A loop tyrosine, just ahead of a closely spaced pair of cysteines, was the most distinctive residue of the site on this target, a thioredoxin domain-containing protein from Bacteroidota. The binder was a nanobody, numbered here sequentially along its chain. All structures were computed, and each outcome came from comparing modelled interfaces, with nothing measured.

Target sequence: MVCLVQAQSVRKVKITELETVIKQSQRPLVINFWATYCKPCLEEMPGLVKAAEQYSKDSVQLILVSLDLEEDYPDKVNSFVKRFKVKGMLYWLDEYDADYFCPRVDSSWSGAIPASLFVNNKTGYRSFQERALTASQVQLQIATMLAPARSQQ

Starting nanobody: QVQLQESGGGLVQAGGSLRLSCAVSGSTGNISVMDWYRQAPGKQRELVASLYNFVAPIYADSVKGRFTITRDNAKNTVYLQMNSLKPEDTAVYYCHAITANYGRRGLGESYWGQGTQVTVSS

In the starting model, target Tyr37 was surrounded by binder Ser32 and Val33 from CDR1 and Ile98, Ala100 and Gly108 from CDR3. CDR2 covered target Thr36, Lys39, Leu42 and Phe80. At a charged patch, binder His96 and Ser110 hydrogen-bonded to target Glu71, the nanobody's own Tyr37 bonded to target Asp72, and binder Asp35 paired with target Lys76. Each step altered the baseline, meaning the best design up to that point, and was judged against it.

Step 1 changed tyrosine 52 to glycine and isoleucine 58 to valine, both in CDR2, and was predicted to weaken binding. Both original side chains had rested on target Phe80, with the tyrosine also reaching Thr36. The variant could not be placed reliably on the target, so a loss of hydrophobic cover over Phe80 was only a plausible explanation. The starting design remained the baseline.

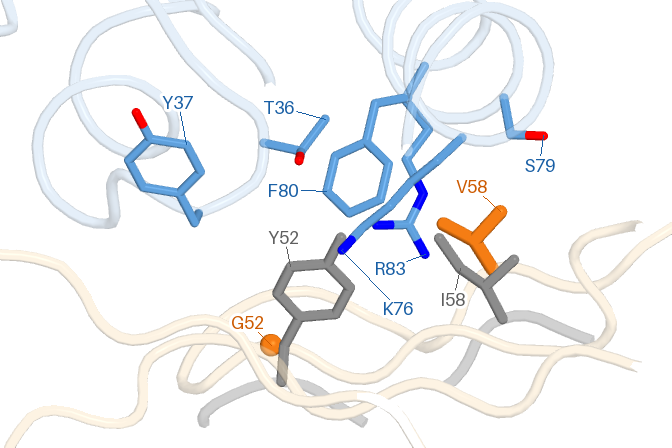
Tyrosine 52 to glycine and isoleucine 58 to valine, with old side chains in gray, new ones in orange, and target residues including Thr36 and Phe80 in blue. Only one of the repeated predictions is pictured each time, with dashes for its possible hydrogen bonds; only those that persist from model to model count as bonds in the text.

Step 2 combined phenylalanine 54 to methionine in CDR2 with leucine 107 to glutamate in CDR3. The pair came out behind in the prediction and was dropped. Binder Phe54 had lain against target Lys39 and Leu42, and binder Leu107 against target Leu67 and Phe101. A carboxylate would suit that greasy surface poorly, and methionine lacks a rigid ring, but the model gave no trustworthy arrangement in which to check either idea.

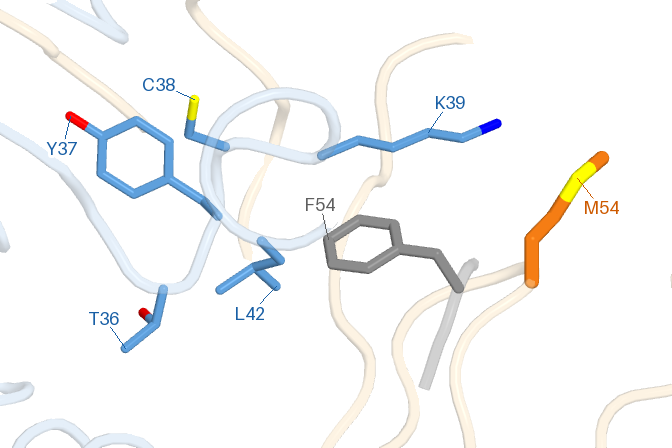
Phenylalanine 54 to methionine, shown with target Tyr37, Lys39 and Leu42.

In step 3, tyrosine 52 to threonine in CDR2 and tyrosine 102 to glutamine in CDR3 were together computed to be favorable, and both entered the baseline. Binder Tyr52 had touched target Thr36 and Phe80, and binder Tyr102 had touched target Cys38 and Pro40, whereas neither replacement held a consistent contact. Meanwhile binder Val55 picked up target Leu42, and binder Leu107 let go of target Leu67. These contacts did not readily explain the gain.

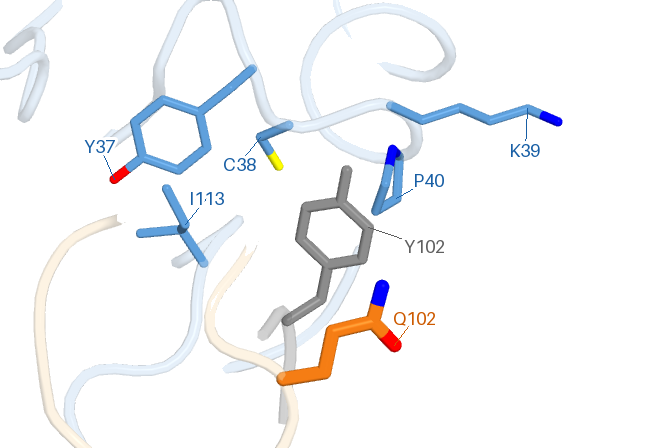
Tyrosine 102 to glutamine, shown with target Cys38, Pro40 and Ile113.

Step 4 made two CDR3 substitutions, alanine 100 to phenylalanine and arginine 105 to glycine. They were predicted to boost binding greatly and were carried forward. Where the alanine had only grazed target Tyr37, the phenyl ring lay against Tyr37, Cys38 and Ile113. The arginine had spread over target Ala98, Cys102, Ser110 and Gly111, with a salt bridge to Asp99 and a hydrogen bond to the Trp109 backbone, while the glycine merely brushed target Ala112 and Ile113. Binder Phe54 also gained target Tyr37, and binder Ile98 gained target Leu69. Filling a nonpolar hollow probably outweighed the lost polar bonds, although neither substitution was tested alone.

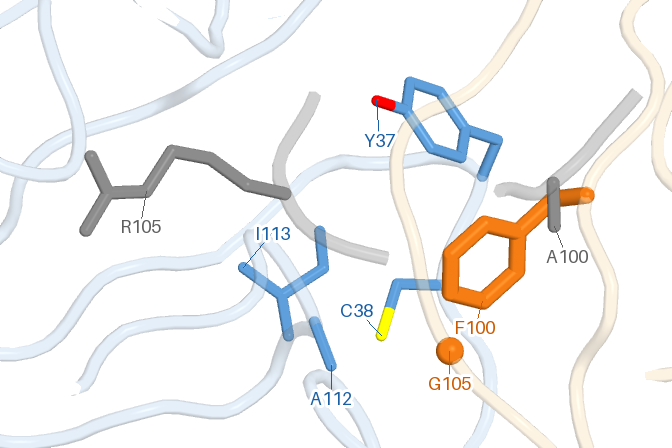
Alanine 100 to phenylalanine and arginine 105 to glycine, with the old binder overlaid on the new pose and target Tyr37, Cys38, Ala112 and Ile113 drawn.

Step 5 changed threonine 52 to phenylalanine and asparagine 53 to phenylalanine in CDR2. The predicted effect was negative, and the baseline stood. Neither old residue had a stable partner on the target. Binder Phe52 recovered the contacts with target Thr36 and Phe80 that tyrosine once made, while Phe53 found none. Either a ring at 52 was less useful than it looked, or the unpartnered ring at 53 carried a cost.

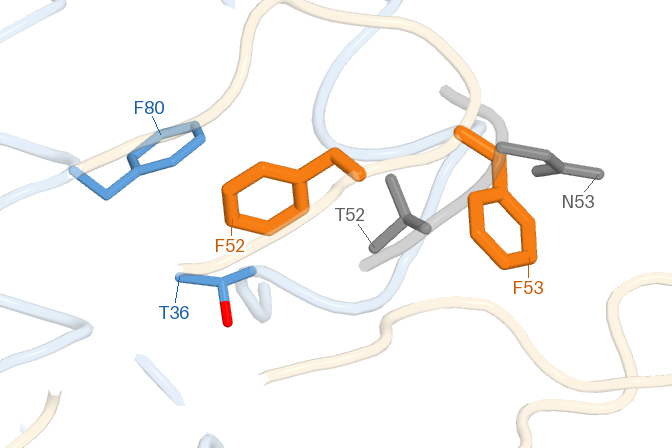
Threonine 52 to phenylalanine and asparagine 53 to phenylalanine, shown with target Thr36 and Phe80.

Step 6, also in CDR2, paired serine 50 to aspartate with phenylalanine 54 to leucine. It came out far behind in the prediction and was discarded. The aspartate turned a glancing contact with target Lys76 into a salt bridge, and the leucine kept target Lys39 and Leu42 but lost Tyr37. New contacts from binder Val55 to target Arg83 and binder Phe100 to target Pro40 did not compensate. The ring at 54 may have mattered, or another acid may have been unwelcome at a lysine already paired with binder Asp35.

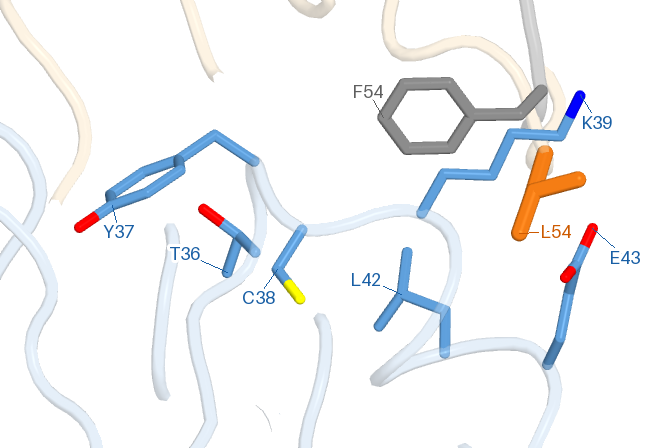
Phenylalanine 54 to leucine, shown with target Tyr37, Lys39 and Leu42.

Step 7 introduced isoleucine 98 to valine and serine 110 to arginine in CDR3, a combination predicted to diminish binding sharply. The valine held target Tyr37 but fell short of Leu69, and binder Phe54 slipped off target Tyr37. The arginine replaced serine's hydrogen bond to target Glu71 with salt bridges to Glu71 and Asp72, and leaned on Leu69. Despite the matching charges, its bulk may have been hard to accommodate. The baseline did not change.

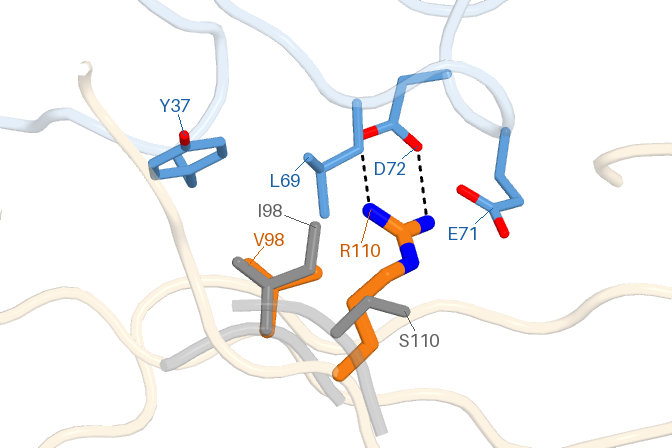
Isoleucine 98 to valine and serine 110 to arginine, shown with target Tyr37, Leu69, Glu71 and Asp72.

Step 8 repeated isoleucine 98 to valine, now with arginine 104 to serine in the same loop. This version came out ahead in the prediction and became the baseline. Again the valine lost target Leu69, and binder Phe54 lost target Tyr37. The serine gave up arginine's faint touch on target Ala112, and the backbone of binder Leu47 gained a hydrogen bond to target Asp75. The source of the benefit was unclear, but the result pointed to binder Arg110 as the likely liability in step 7.

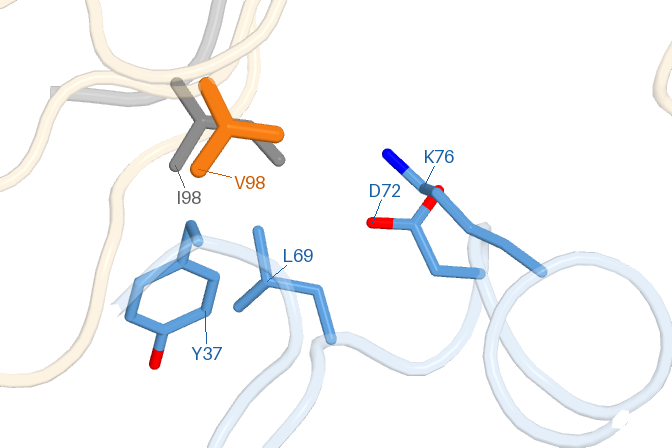
Isoleucine 98 to valine, shown with target Tyr37, Leu69, Asp72 and Lys76.

Step 9 was a single CDR3 substitution, serine 110 to glycine. It was predicted to strengthen binding and was kept. Glycine surrendered the hydrogen bond to target Glu71 and only skimmed that residue and Leu69. Binder His96, however, settled against Glu71 and regained the hydrogen bond it had made at the start. Removing the side chain apparently left room for the histidine and glutamate to meet.

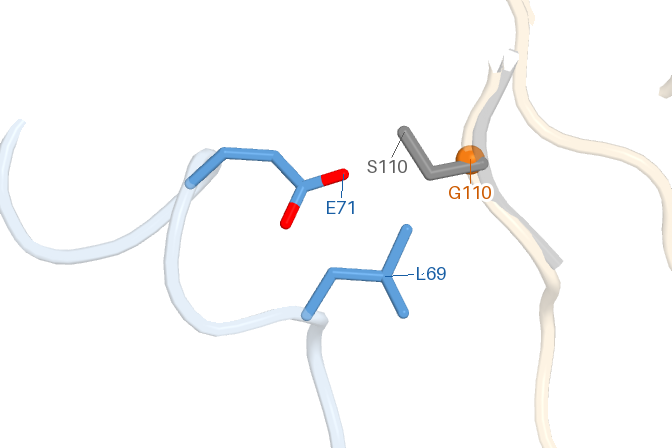
Serine 110 to glycine, shown with target Leu69 and Glu71.

Step 10 joined isoleucine 58 to arginine in CDR2 with phenylalanine 100 to tyrosine in CDR3. The pair was computed to be highly unfavorable and was set aside. The isoleucine had sat on target Ser79, Phe80 and Arg83, and the phenylalanine on target Tyr37, Cys38 and Ile113. The nanobody now docked differently, with its Arg58 hydrogen-bonded to target Tyr55 and its Tyr100 lacking a regular partner. Repulsion from target Arg83 may have contributed to the move.

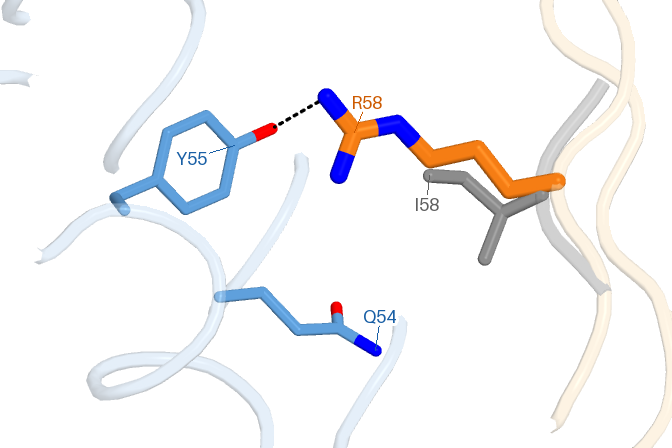
Isoleucine 58 to arginine, with the old binder overlaid on the new pose and target Gln54 and Tyr55 drawn.

For step 11, valine 98 to isoleucine accompanied phenylalanine 100 to tyrosine in CDR3. The predicted effect was negative, so neither was retained. Both residues at 98 touched target Tyr37 and Leu69, which the valine had by now reached. The new tyrosine kept target Tyr37 and Cys38 but lost Ile113, suggesting that a hydroxyl fitted this nonpolar spot poorly. Binder Ser32 also stopped packing against target Tyr37, and binder Leu47 lost its bond to target Asp75.

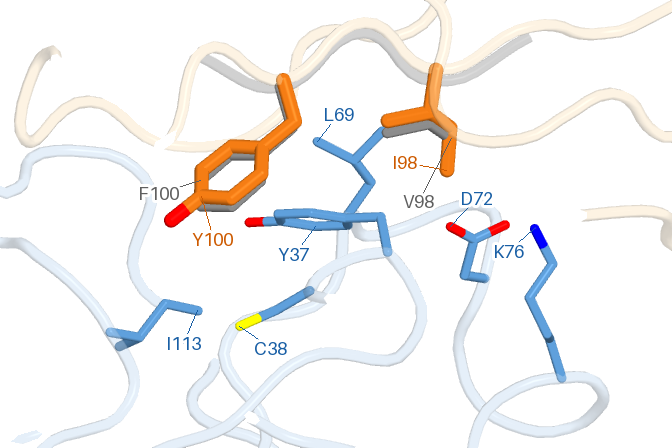
Valine 98 to isoleucine and phenylalanine 100 to tyrosine, shown with target Tyr37, Cys38, Leu69 and Ile113.

Step 12 changed only glycine 110 to lysine in CDR3, which was predicted to weaken binding severely. Unlike glycine, the lysine pressed against target Leu69 and Glu71 and formed a salt bridge with the latter. In exchange, binder His96 and Val98 lost their packing on Glu71 and Leu69 respectively, and binder Leu47 lost its bond to target Asp75. The long side chain seemed to displace better-placed neighbors, and glycine stayed.

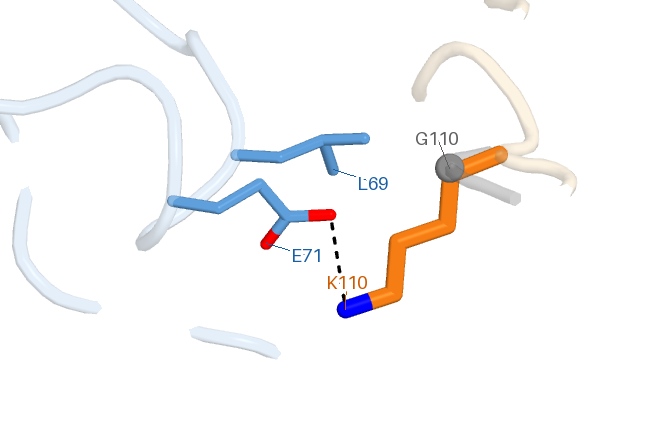
Glycine 110 to lysine, shown with target Leu69 and Glu71.

Step 13 combined isoleucine 58 to valine in CDR2 with glutamate 109 to aspartate in CDR3. It came out far behind in the prediction and was not kept. The nanobody adopted another pose, in which position 58 left target Ser79, Phe80 and Arg83 for Thr16, and position 109 traded a marginal contact with target Leu69 for one with Arg11. Shortening the isoleucine may have loosened an anchor, though that substitution was not isolated.

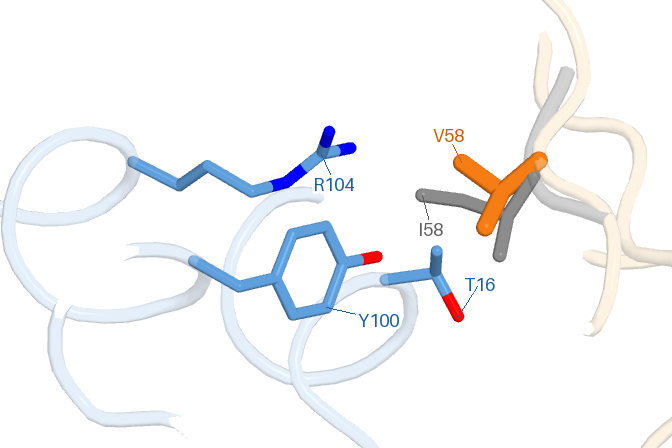
Isoleucine 58 to valine, with the old binder overlaid on the new pose and target Thr16, Tyr100 and Arg104 drawn.

In step 14, serine 32 to leucine in CDR1 and alanine 56 to glutamate in CDR2 were computed to be strongly unfavorable, leaving the baseline intact. The leucine still touched target Tyr37 but lost serine's hydrogen bond to its backbone, while position 56 kept its own backbone bond to target Arg83. Binder Phe100 came away from target Cys38 and Ile113, and binder Gln102 lost a contact it had acquired with target Pro40, although binder Leu107 gained target Tyr96. Extra bulk at 32 may have pushed CDR3 out of place.

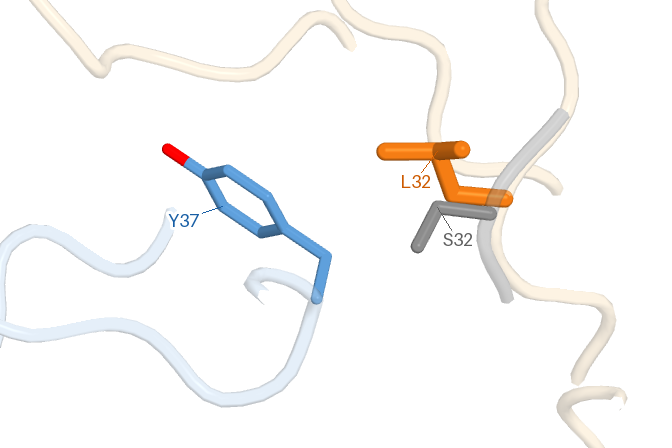
Serine 32 to leucine, shown with target Tyr37.

Step 15 changed valine 33 to tryptophan in CDR1. It was predicted to diminish binding, and valine was retained. The valine had touched just target Tyr37, whereas the tryptophan also reached Thr36 and Phe80 and hydrogen-bonded to the Thr36 backbone. Binder Ile58 lost target Arg83, however, so the large ring may have disturbed the seating of CDR2.

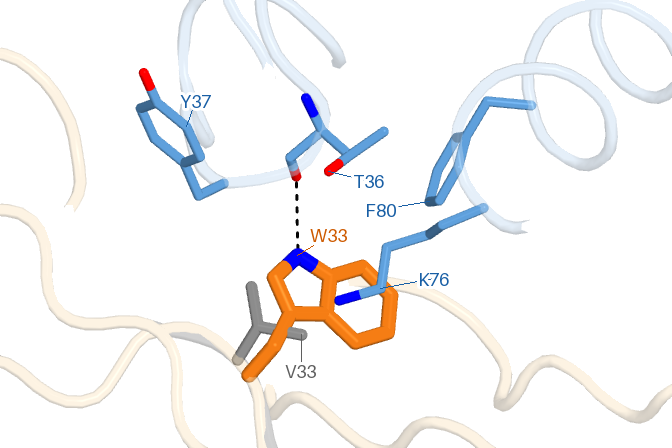
Valine 33 to tryptophan, shown with target Thr36, Tyr37, Lys76 and Phe80.

The best design was the one from step 9, which came out far ahead of the start and had a confidently predicted interface. It carried tyrosine 52 to threonine, isoleucine 98 to valine, alanine 100 to phenylalanine, tyrosine 102 to glutamine, arginine 104 to serine, arginine 105 to glycine and serine 110 to glycine.

Final nanobody: QVQLQESGGGLVQAGGSLRLSCAVSGSTGNISVMDWYRQAPGKQRELVASLTNFVAPIYADSVKGRFTITRDNAKNTVYLQMNSLKPEDTAVYYCHAVTFNQGSGGLGEGYWGQGTQVTVSS

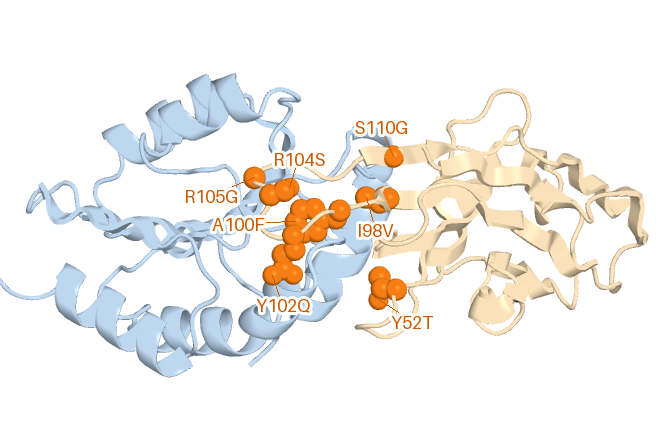
The whole final complex, with the target in pale blue, the binder in pale orange and the side chains that differ from the start as orange spheres.

The predictions favored a binder that enclosed target Tyr37 with compact side chains at 32, 33 and 98, hydrogen bonds from Ser32 and the Gly108 backbone, and a phenylalanine at 100 extending to target Cys38 and Ile113. They also favored keeping binder Phe54, Val55 and Ile58 across the helical surface around target Leu42 and Phe80, and binder Leu107 on target Leu67 and Phe101, though this evidence came from contacts and paired substitutions. At the charged patch, the preferred design matched binder Asp35, Tyr37 and His96 to target Lys76, Asp72 and Glu71, with glycine at binder position 110 leaving them room. The predictions argued against long basic side chains at 110, bulk at 32 or 33 and, less directly, tyrosine at 100 or replacing Ile58. Variants that added salt bridges at the charged patch all fell behind, so the models favored preserving its existing fit over adding charge.